# A nanobody against a Myb-like domain-containing protein

Our target was a Myb-like domain-containing protein from Gammaproteobacteria.

Target sequence: MFSEKARKRKARRHAKQEKGKKLAEKLSDEPFAKKSPAQKQLPENLIEPVAIADRIAEIGKLPKLNQRPSNYDSEMTWCSSIADIEDSWTWGEERRWSDPEWNNEILRELGALRGSTWAEIARLETGEGKRGKKRRKRHHPQEICSVNAEAQTRWKEIGLEQFDTAYRFRLGGTKRVWGVQYRSHFYLVWYERHHLIYPMG

Starting nanobody sequence: QLQLVESGGGLVQAGGSLRLSCTASGSSVGMGWFRQGPGKEREFVAYIKVKDGSTYYADSVKGRFTISRDNAKNTLYLQMNSLKSEDTAVYYCAAMAKEDGPYVFVWGKGTRVTVSS

Modelled complex:
């Protein structure tokens, strides 16, 4: 079942985690960053596919609950422990992100939410009245039944069918992360580059 | 059933320009261009939303390629300038359709673009 490749990936993942921690600490030393977030340790970049499958199975055993936070006053925490990084979408986009994409897109944007409550995150908006267009929520839940057919199928294939709603964070431009919000925690599942999972938003 | 027919592919010198067209037989919520180079996976090039005209580009083509759409002719265009050998690929038109189900990509048959040095 498990392979030597899985063990080698785990060793590489650990080394990359240590680099990410050092960089995040350097970035958070800026003079204006004063709040101490509830989640002190920033999330690890990539994990082994075998570990991901085991963790998805454990999340699948949780009782079905409303995916929205029951307590919006709780600070958001997050991790990448159940990320779906295997293969590519049929439109050619790899599900796995690169180290620069992790550091410069995912960690930067989600790390900047350090110390924010879900209520504060839900009130964030994108752009202010550009060309008379209506302001939109920057980050929001999205029903799985509304995303494209391939993404709906993949959500079920990776064991997440009990969750009717994903949470989506906007990283800027067309880049997003999607995942499961359970209580006050966000489990990152997908990074997308081209805004094609839900092309209407 | 939505049908997509691409045209405009061909052989062009590096640094040159080429314009691709794609005519759709029905409606969609967005249309785009994708490409597949020799021995590579299909990759995103550009996308345009039908409702508000918002455009999106892959980083590798930003500033060189322009996507546009003629709503009256239901025709999608890709203007490709400053072409490089790396742009050699089969270019596919795609449309995001939705009738009574989830959004589904519909693909054209593709048109070949070859950029020579």
């Amino acid at each position: 079942m498990f392979s030597e490749k899985a063990r080698k990936r785990k060793a590489r993942r650990h080394a990359k985690q240590e680099k990410g921690k050092k960089l995040a600490e350097k970035l958070s030393d800026e003079p204006f960053a004063k709040k101490s977030p509830a989640q002190k340790q920033l999330p690890e970049n990539l994990i082994e596919p075998v570990a991901i499958a085991d963790r998805i199975a454990e999340i699948g055993k949780l009782p079905k609950l409303n995916q929205r936070p029951s307590n919006y006053d709780s600070e958001m925490t997050w991790c990448s422990s159940i990320a779906d990084i295997e293969d590519s979408w049929t439109w050619g986009e790899e599900r796995r992100w690169s180290d620069p994409e992790w550091n410069n897109e995912i960690l930067r944007e989600l790390g900047a939410l350090r110390g924010s409550t879900w209520a504060e995150i839900a009130r964030l908006e994108t752009g202010e009245g550009k060309r008379g267009k209506k302001r939109r929520k920057r980050h929001h839940p999205q029903e799985i039944c509304s995303v494209n057919a391939e993404a709906q199928t993949r959500w079920k294939e990776i064991g997440l069918e009990q969750f009717d709603t994903a949470y989506r964070f906007r990283l800027g431009g067309t880049k997003r992360v999607w995942g499961v919000q359970y209580r006050s925690h966000f489990y990152l599942v997908w990074y997308e580059r081209h805004h094609l999972i839900y092309p209407m938003g | 059933q939505l049908q997509l027919v691409e045209s405009g592919g061909g052989l062009v010198q590096a640094g040159g320009s080429l314009r691709l067209s794609c005519t759709a037989s029905g409606s969609s919520v967005g249309m785009g261009w994708f490409r597949q180079g020799p021995g590579k996976e299909r990759e995103f090039v550009a996308y345009i939303k039908v409702k508000d005209g918002s455009t999106y580009y892959a980083d590798s083509v930003k500033g060189r390629f322009t996507i546009s759409r003629d709503n009256a002719k239901n025709t999608l265009y890709l203007q490709m300038n400053s072409l490089k050998s790396e742009d050699t690929a089969v270019y596919y038109c795609a449309a995001m359709a939705k009738e009574d189900g989830p959004y589904v990509f519909v693909w054209g048959k593709g048109t070949r673009v070859t950029v020579s040095s």

All the structures and binding outcomes here were predicted by computer, and none was measured.

## The nonpolar center and its edges

We began with Met96→Gln in the binder, numbering straight along the chain, and this swap was predicted to diminish binding sharply. The methionine had rested against the target's Asn148 and Pro199. With glutamine, the nanobody could not be placed reliably, so we had no new contacts to inspect. Glutamine has about the same reach but ends in a polar amide, which suggested that this spot favored a nonpolar surface. The starting design remained the current lead.

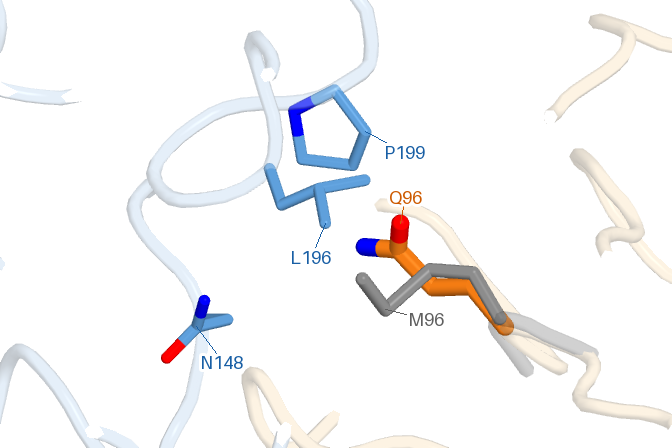
Met96→Gln, overlaid on the earlier design's pose, with the old side chain in gray, the new one in orange and the target's Asn148, Leu196 and Pro199 in blue. Throughout, dashed lines are the polar contacts of just the one model drawn; a bond that most other predictions lack is treated as absent in the text.

Next came Phe105→Val, which ranked lower than the lead. The binder's phenylalanine had lain against the target's Trp91 and Leu196, and the valine variant gave no trustworthy complex. A short, branched side chain probably could not cover those hydrophobic residues as the ring had.

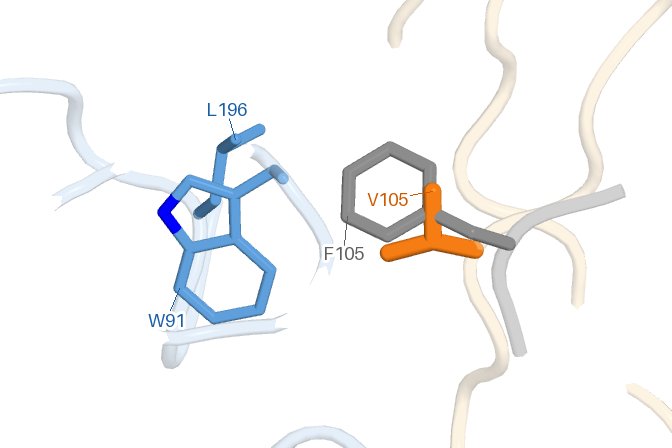
Phe105→Val beside the target's Trp91 and Leu196.

The third step paired Tyr56→Leu with Pro102→Ile, and expected affinity stayed about the same. Leucine took over the tyrosine's contact with the target's Thr174, while isoleucine met the target's Ala149 just as proline had. Both sites apparently accepted another nonpolar side chain, at least in combination. Neither swap was kept.

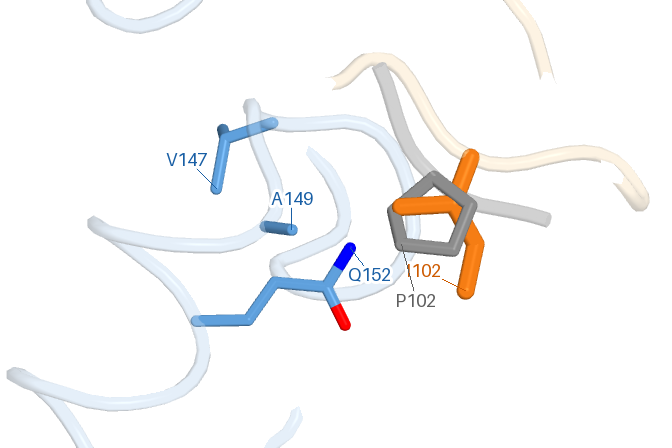
Pro102→Ile with the target's Val147, Ala149 and Gln152.

Tyr47→Gly was expected to reduce affinity severely. This tyrosine sat in the nanobody's framework, the scaffold beneath its loops, and leaned on the target's Leu196. With glycine, no dependable binding arrangement emerged. Removing the whole side chain likely left a gap at the interface, and it may also have loosened the binder's own strand.

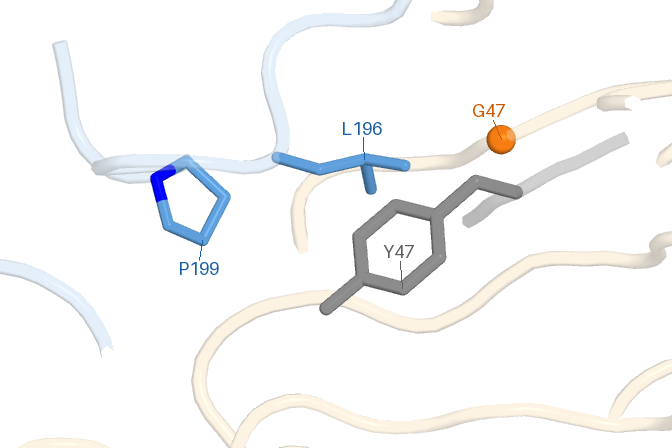
Tyr47→Gly near the target's Leu196 and Pro199.

## Along the target's C-terminal stretch

With Val29→Ile, in the binder's first loop, the ranking was essentially unchanged. Valine had touched the target's Met200, and the longer isoleucine reached Pro199 as well. Elsewhere, the binder's Lys49 gained a hydrogen bond to the target's His195, while the binder's Tyr103 came away from the target's Asn148. Those shifts brought no clear advantage, and the starting design stayed in front.

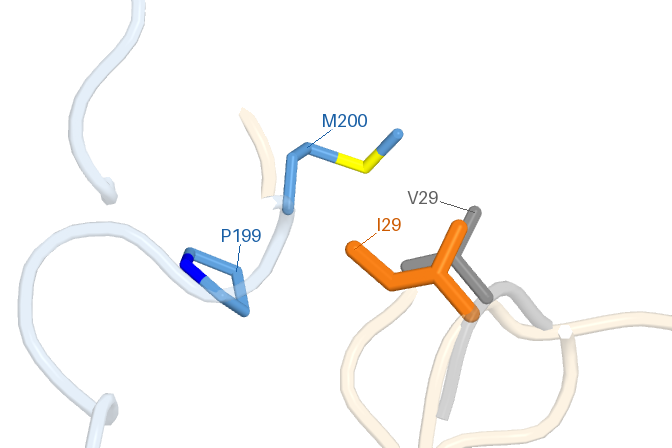
Val29→Ile next to the target's Pro199 and Met200.

Tyr56→Phe also left predicted binding about where it was. Either ring lay against the target's Thr174, so the hydroxyl seemed to matter little. The bond from Lys49 to the target's His195 appeared again, the binder's Tyr103 reached the target's Pro199, and the binder's Phe34 lost touch with the target's Leu196. This swap was not carried forward.

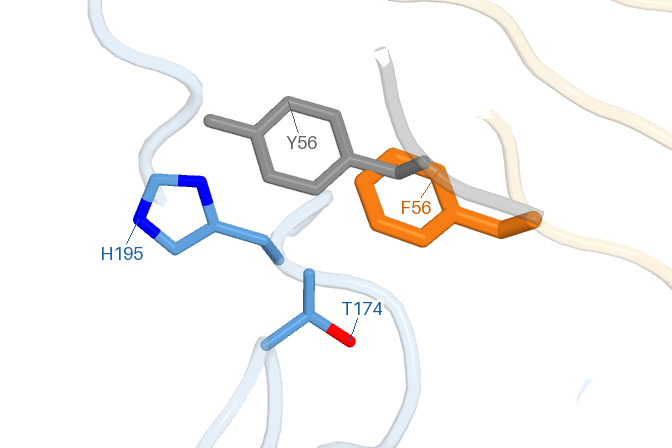
Tyr56→Phe with the target's Thr174 and His195.

We then had two framework swaps together, Tyr47→Ile and Lys49→Ser, and the pair ranked far lower. In the lead, Tyr47 covered the target's Leu196, whereas Lys49 only grazed its His195, Pro199, Met200 and Gly201. The variant's position on the target was uncertain. Losing the ring, shortening the lysine or both could have been responsible.

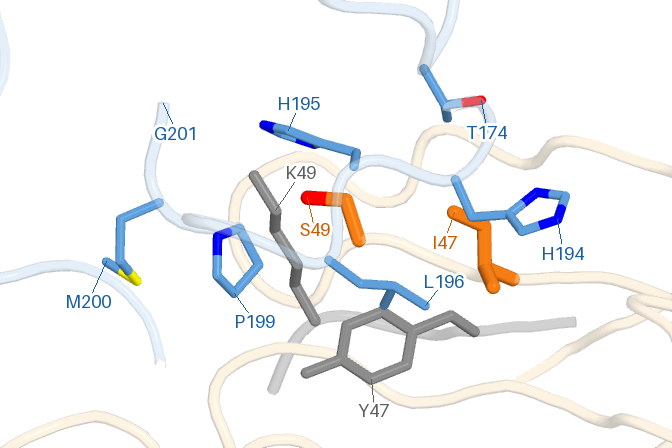
Tyr47→Ile and Lys49→Ser among target residues including His195, Leu196, Pro199 and Met200.

On its own, Tyr47→Asp was predicted to diminish binding. A small, charged group replaced the ring that had met the target's Leu196, and no convincing complex resulted. Burying a carboxylate beside a leucine is generally costly. But uncharged glycine had fared even more poorly, so the missing ring seemed the simpler shared explanation.

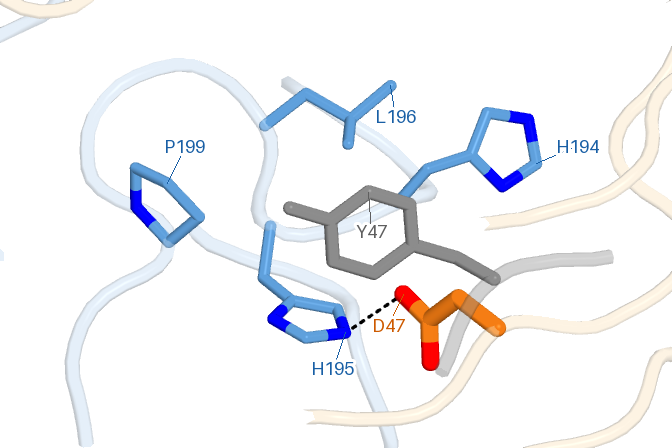
Tyr47→Asp with the target's His194, His195, Leu196 and Pro199.

Back at binder position 96, Met96→Leu was expected to reduce affinity. Methionine had spanned the target's Asn148 and Pro199, but the leucine model was too uncertain to show what replaced those contacts. This refined our reading of the first step: being nonpolar was evidently not enough. Leucine is shorter and branched, so reach or shape probably mattered too.

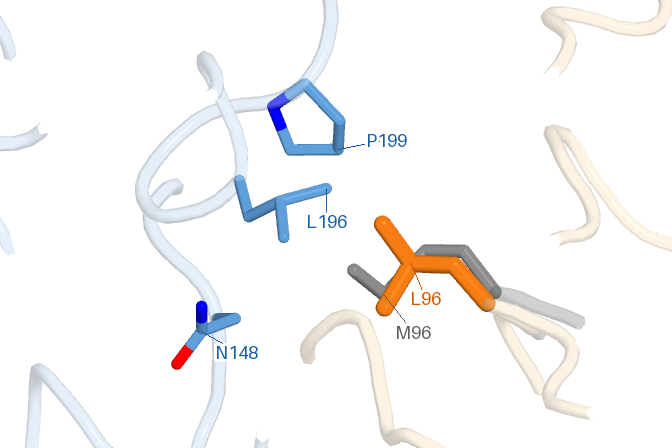
Met96→Leu near the target's Asn148, Leu196 and Pro199.

The following step combined Tyr47→Phe with Asp52→Leu and was predicted to boost binding. Phenylalanine preserved the ring contact with the target's Leu196, and the binder's Lys49 formed its hydrogen bond to the target's His195. Binder position 52 had no lasting contact with the target before or after.

The contacts did not really explain the gain, since that same bond had appeared in steps that made no difference. Nor could we credit either swap alone. Both were carried forward, and this variant became the current lead.

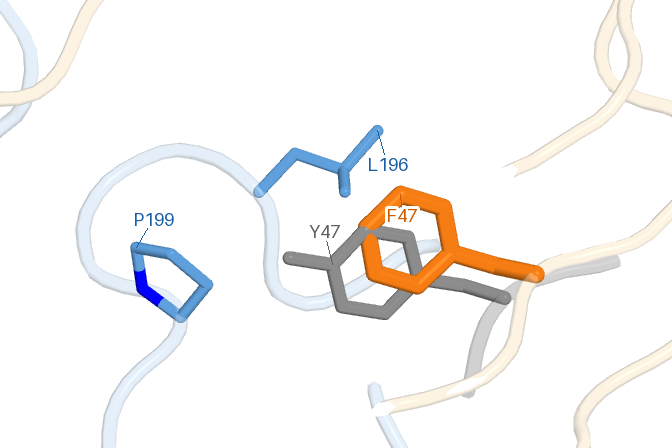
Tyr47→Phe beside the target's Leu196 and Pro199.

## The binder loops facing the target's Met200 and Ala149

Against that new lead, Val29→Trp ranked lower. Valine had sat against the target's Met200, and with tryptophan the nanobody found no well-defined placement. Since isoleucine had been tolerated earlier, the site seemed to have room for an extra carbon but not for a bulky double ring.

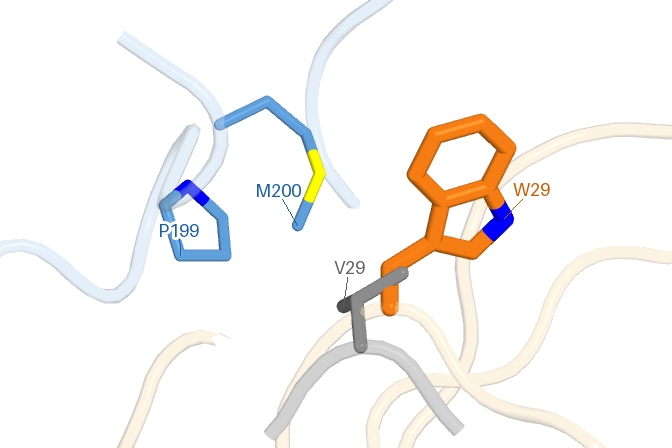
Val29→Trp with the target's Pro199 and Met200.

In the binder's third loop, Pro102→Phe was expected to reduce affinity greatly. Proline had nestled against the target's Ala149, in a helix, and the variant offered no reliable contacts for comparison. It would have been easy to blame the loss of proline's rigidity, but isoleucine had been accepted here alongside Tyr56→Leu. The size of the aromatic ring was therefore the likelier problem.

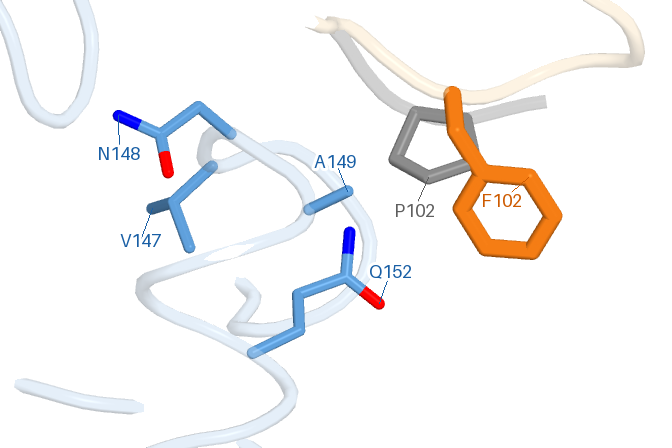
Pro102→Phe by the target's Val147, Asn148, Ala149 and Gln152.

Together, Lys49→Pro and Pro102→Ala were predicted to diminish binding steeply. The lysine had been hydrogen-bonded to the target's His195 and the original proline had touched its Ala149, but the variant could not be positioned with any certainty. Proline in a framework strand can disrupt backbone hydrogen bonding, and alanine offers less surface for packing. Either might have contributed, and the lead was unchanged.

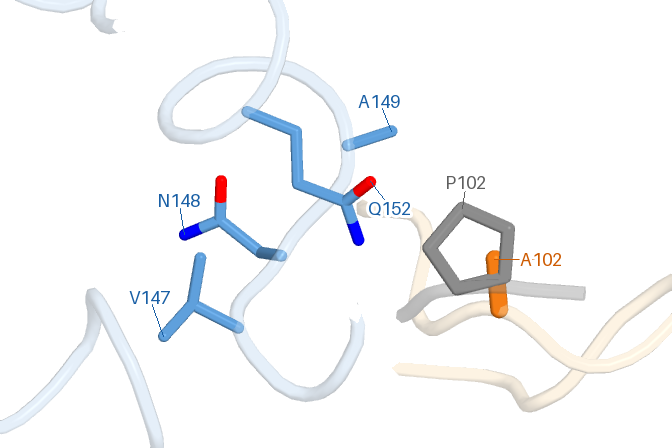
Pro102→Ala, overlaid on the earlier design's pose, with the target's Val147, Asn148, Ala149 and Gln152.

## The target's Thr174 and His194

Tyr56→Gln was expected to enhance affinity. Tyrosine had simply rested on the target's Thr174. Glutamine lay against both Thr174 and His194, hydrogen-bonded to their side chains, and also bonded to the backbone of His194.

An amide can both donate and accept hydrogen bonds, which plausibly suited this polar patch better than tyrosine, leucine or phenylalanine had. The same amino acid had done poorly at position 96, in different surroundings. Gln56 joined Phe47 and Leu52 in the current lead.

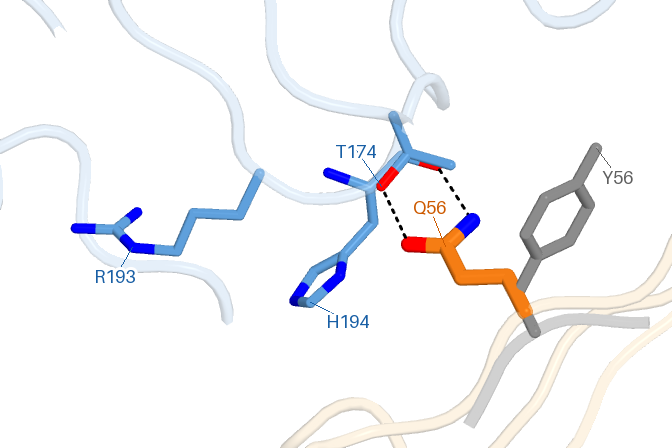
Tyr56→Gln with the target's Thr174, Arg193 and His194.

A variant carrying Gln56→Thr and Pro102→Tyr ranked much lower. The lead had Gln56 bonded to the target's Thr174 and His194, and Pro102 against its Ala149, whereas the variant yielded no credible arrangement. Threonine may have been too short to make those bonds. However, an aromatic ring at 102 had already been very costly by itself, so we could not assign the loss to threonine.

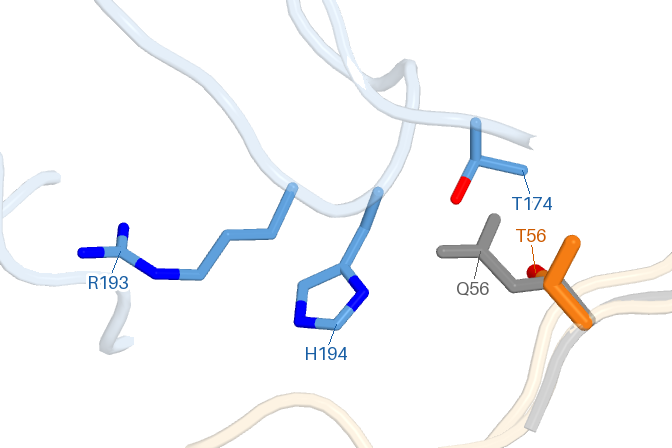
Gln56→Thr beside the target's Thr174, Arg193 and His194.

## Between the target's Asn148 and Met200

Then came Met96→Tyr, which was predicted to boost binding substantially. Tyrosine kept methionine's contacts with the target's Asn148 and Pro199 and extended to Met200. A long, flat aromatic side chain can lie well against proline and methionine, and it probably filled this space as glutamine and leucine could not.

Other binder residues shifted too. Phe47 moved from the target's Leu196 to its Pro199, Lys49 traded its bond with the target's His195 for contact with Met200, and Pro102 reached the target's Gln152. Gln56 lost its hydrogen bond to the target's Thr174. Tyr96 was carried into the current lead.

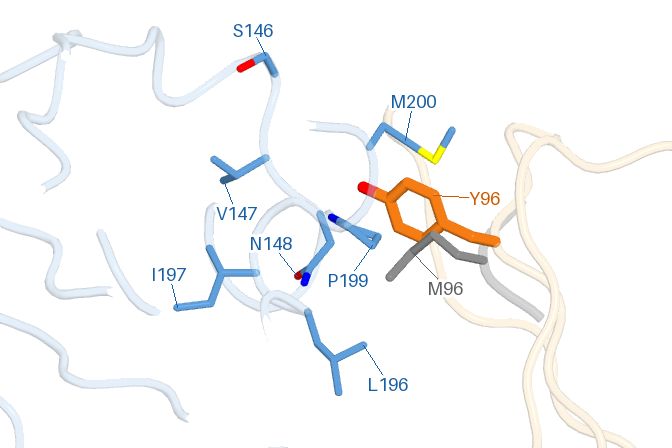
Met96→Tyr among target residues including Asn148, Pro199 and Met200.

Combining Val29→Ile with Tyr96→Ile was expected to reduce affinity markedly. Each isoleucine touched only the target's Pro199, so position 29 lost the target's Met200, and position 96 lost both Asn148 and Met200. The binder's Phe47 returned to the target's Leu196, and Lys49 and Gln56 regained their earlier hydrogen bonds. A close approach of like charges, the binder's Glu41 and the target's Glu94, also disappeared. None of that appeared to compensate for the lost packing.

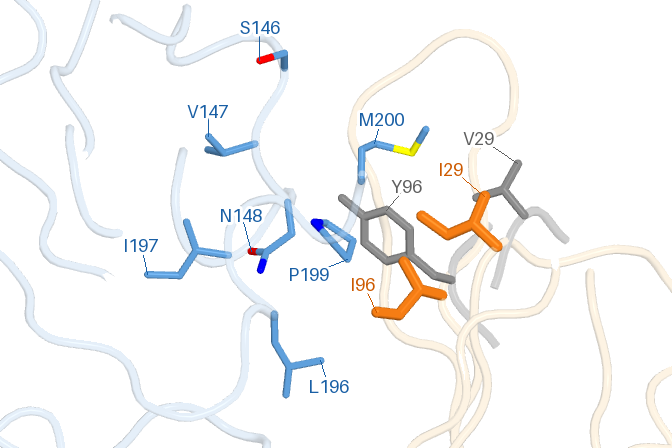
Tyr96→Ile and Val29→Ile with target residues including Asn148, Pro199 and Met200.

Tyr96→Ile alone also ranked far lower than the lead. Isoleucine again held on to the target's Pro199 without reaching Asn148 or Met200, and the binder's Pro102 withdrew from the target's Gln152. Phe47, Lys49 and Gln56 went back to their earlier contacts. This swap was thus sufficient for a large drop without any change at 29, suggesting that the tyrosine's broad packing was worth more than the recovered hydrogen bonds.

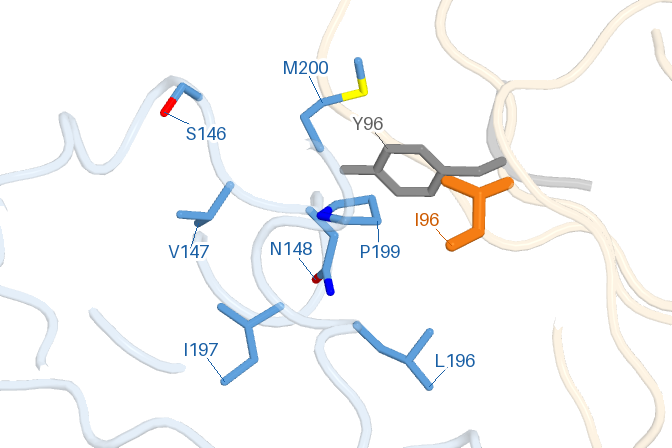
Tyr96→Ile near target residues including Asn148, Pro199 and Met200.

## The interface as a whole

The best design overall carried Tyr47→Phe, Asp52→Leu, Tyr56→Gln and Met96→Tyr. It ranked far higher than the starting nanobody, and its interface was predicted with confidence.

Final nanobody sequence: QLQLVESGGGLVQAGGSLRLSCTASGSSVGMGWFRQGPGKEREFVAFIKVKLGSTQYADSVKGRFTISRDNAKNTLYLQMNSLKSEDTAVYYCAAYAKEDGPYVFVWGKGTRVTVSS

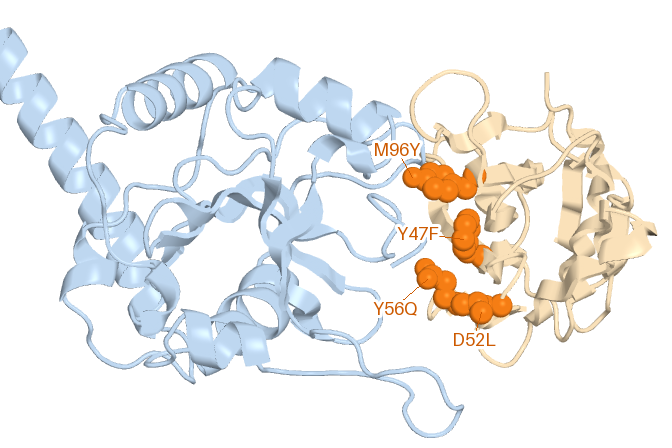
The whole final complex, with the target in pale blue, the binder in pale orange and the side chains that differ from the start as orange spheres.

So what did this target want from a binder? Above all, the predictions favored aromatic rings on its nonpolar surfaces. The clearest case was tyrosine at binder position 96, spanning the target's Asn148, Pro199 and Met200. They also favored a ring at 47, near the target's Leu196 and Pro199, and phenylalanine at 105, against its Trp91 and Leu196. The binder's Phe34, Phe44 and Trp107 helped cover that patch, although they were never varied.

Toward the edges, the predictions favored glutamine at 56, where it could hydrogen-bond to the target's His194 backbone, and compact nonpolar residues at 29 and 102, facing the target's Met200 and Ala149. The binder's Tyr103 added a backbone hydrogen bond to Ala149. Lys49, which ended up against the target's Met200 and bonded to its Gly201 backbone, looked worth keeping, though neither its role nor that of Leu52 was tested alone.

The choices to avoid, according to these predictions, were glutamine or branched aliphatic residues at 96, removal of the rings at 47 and 105, and large aromatics at 29 or 102.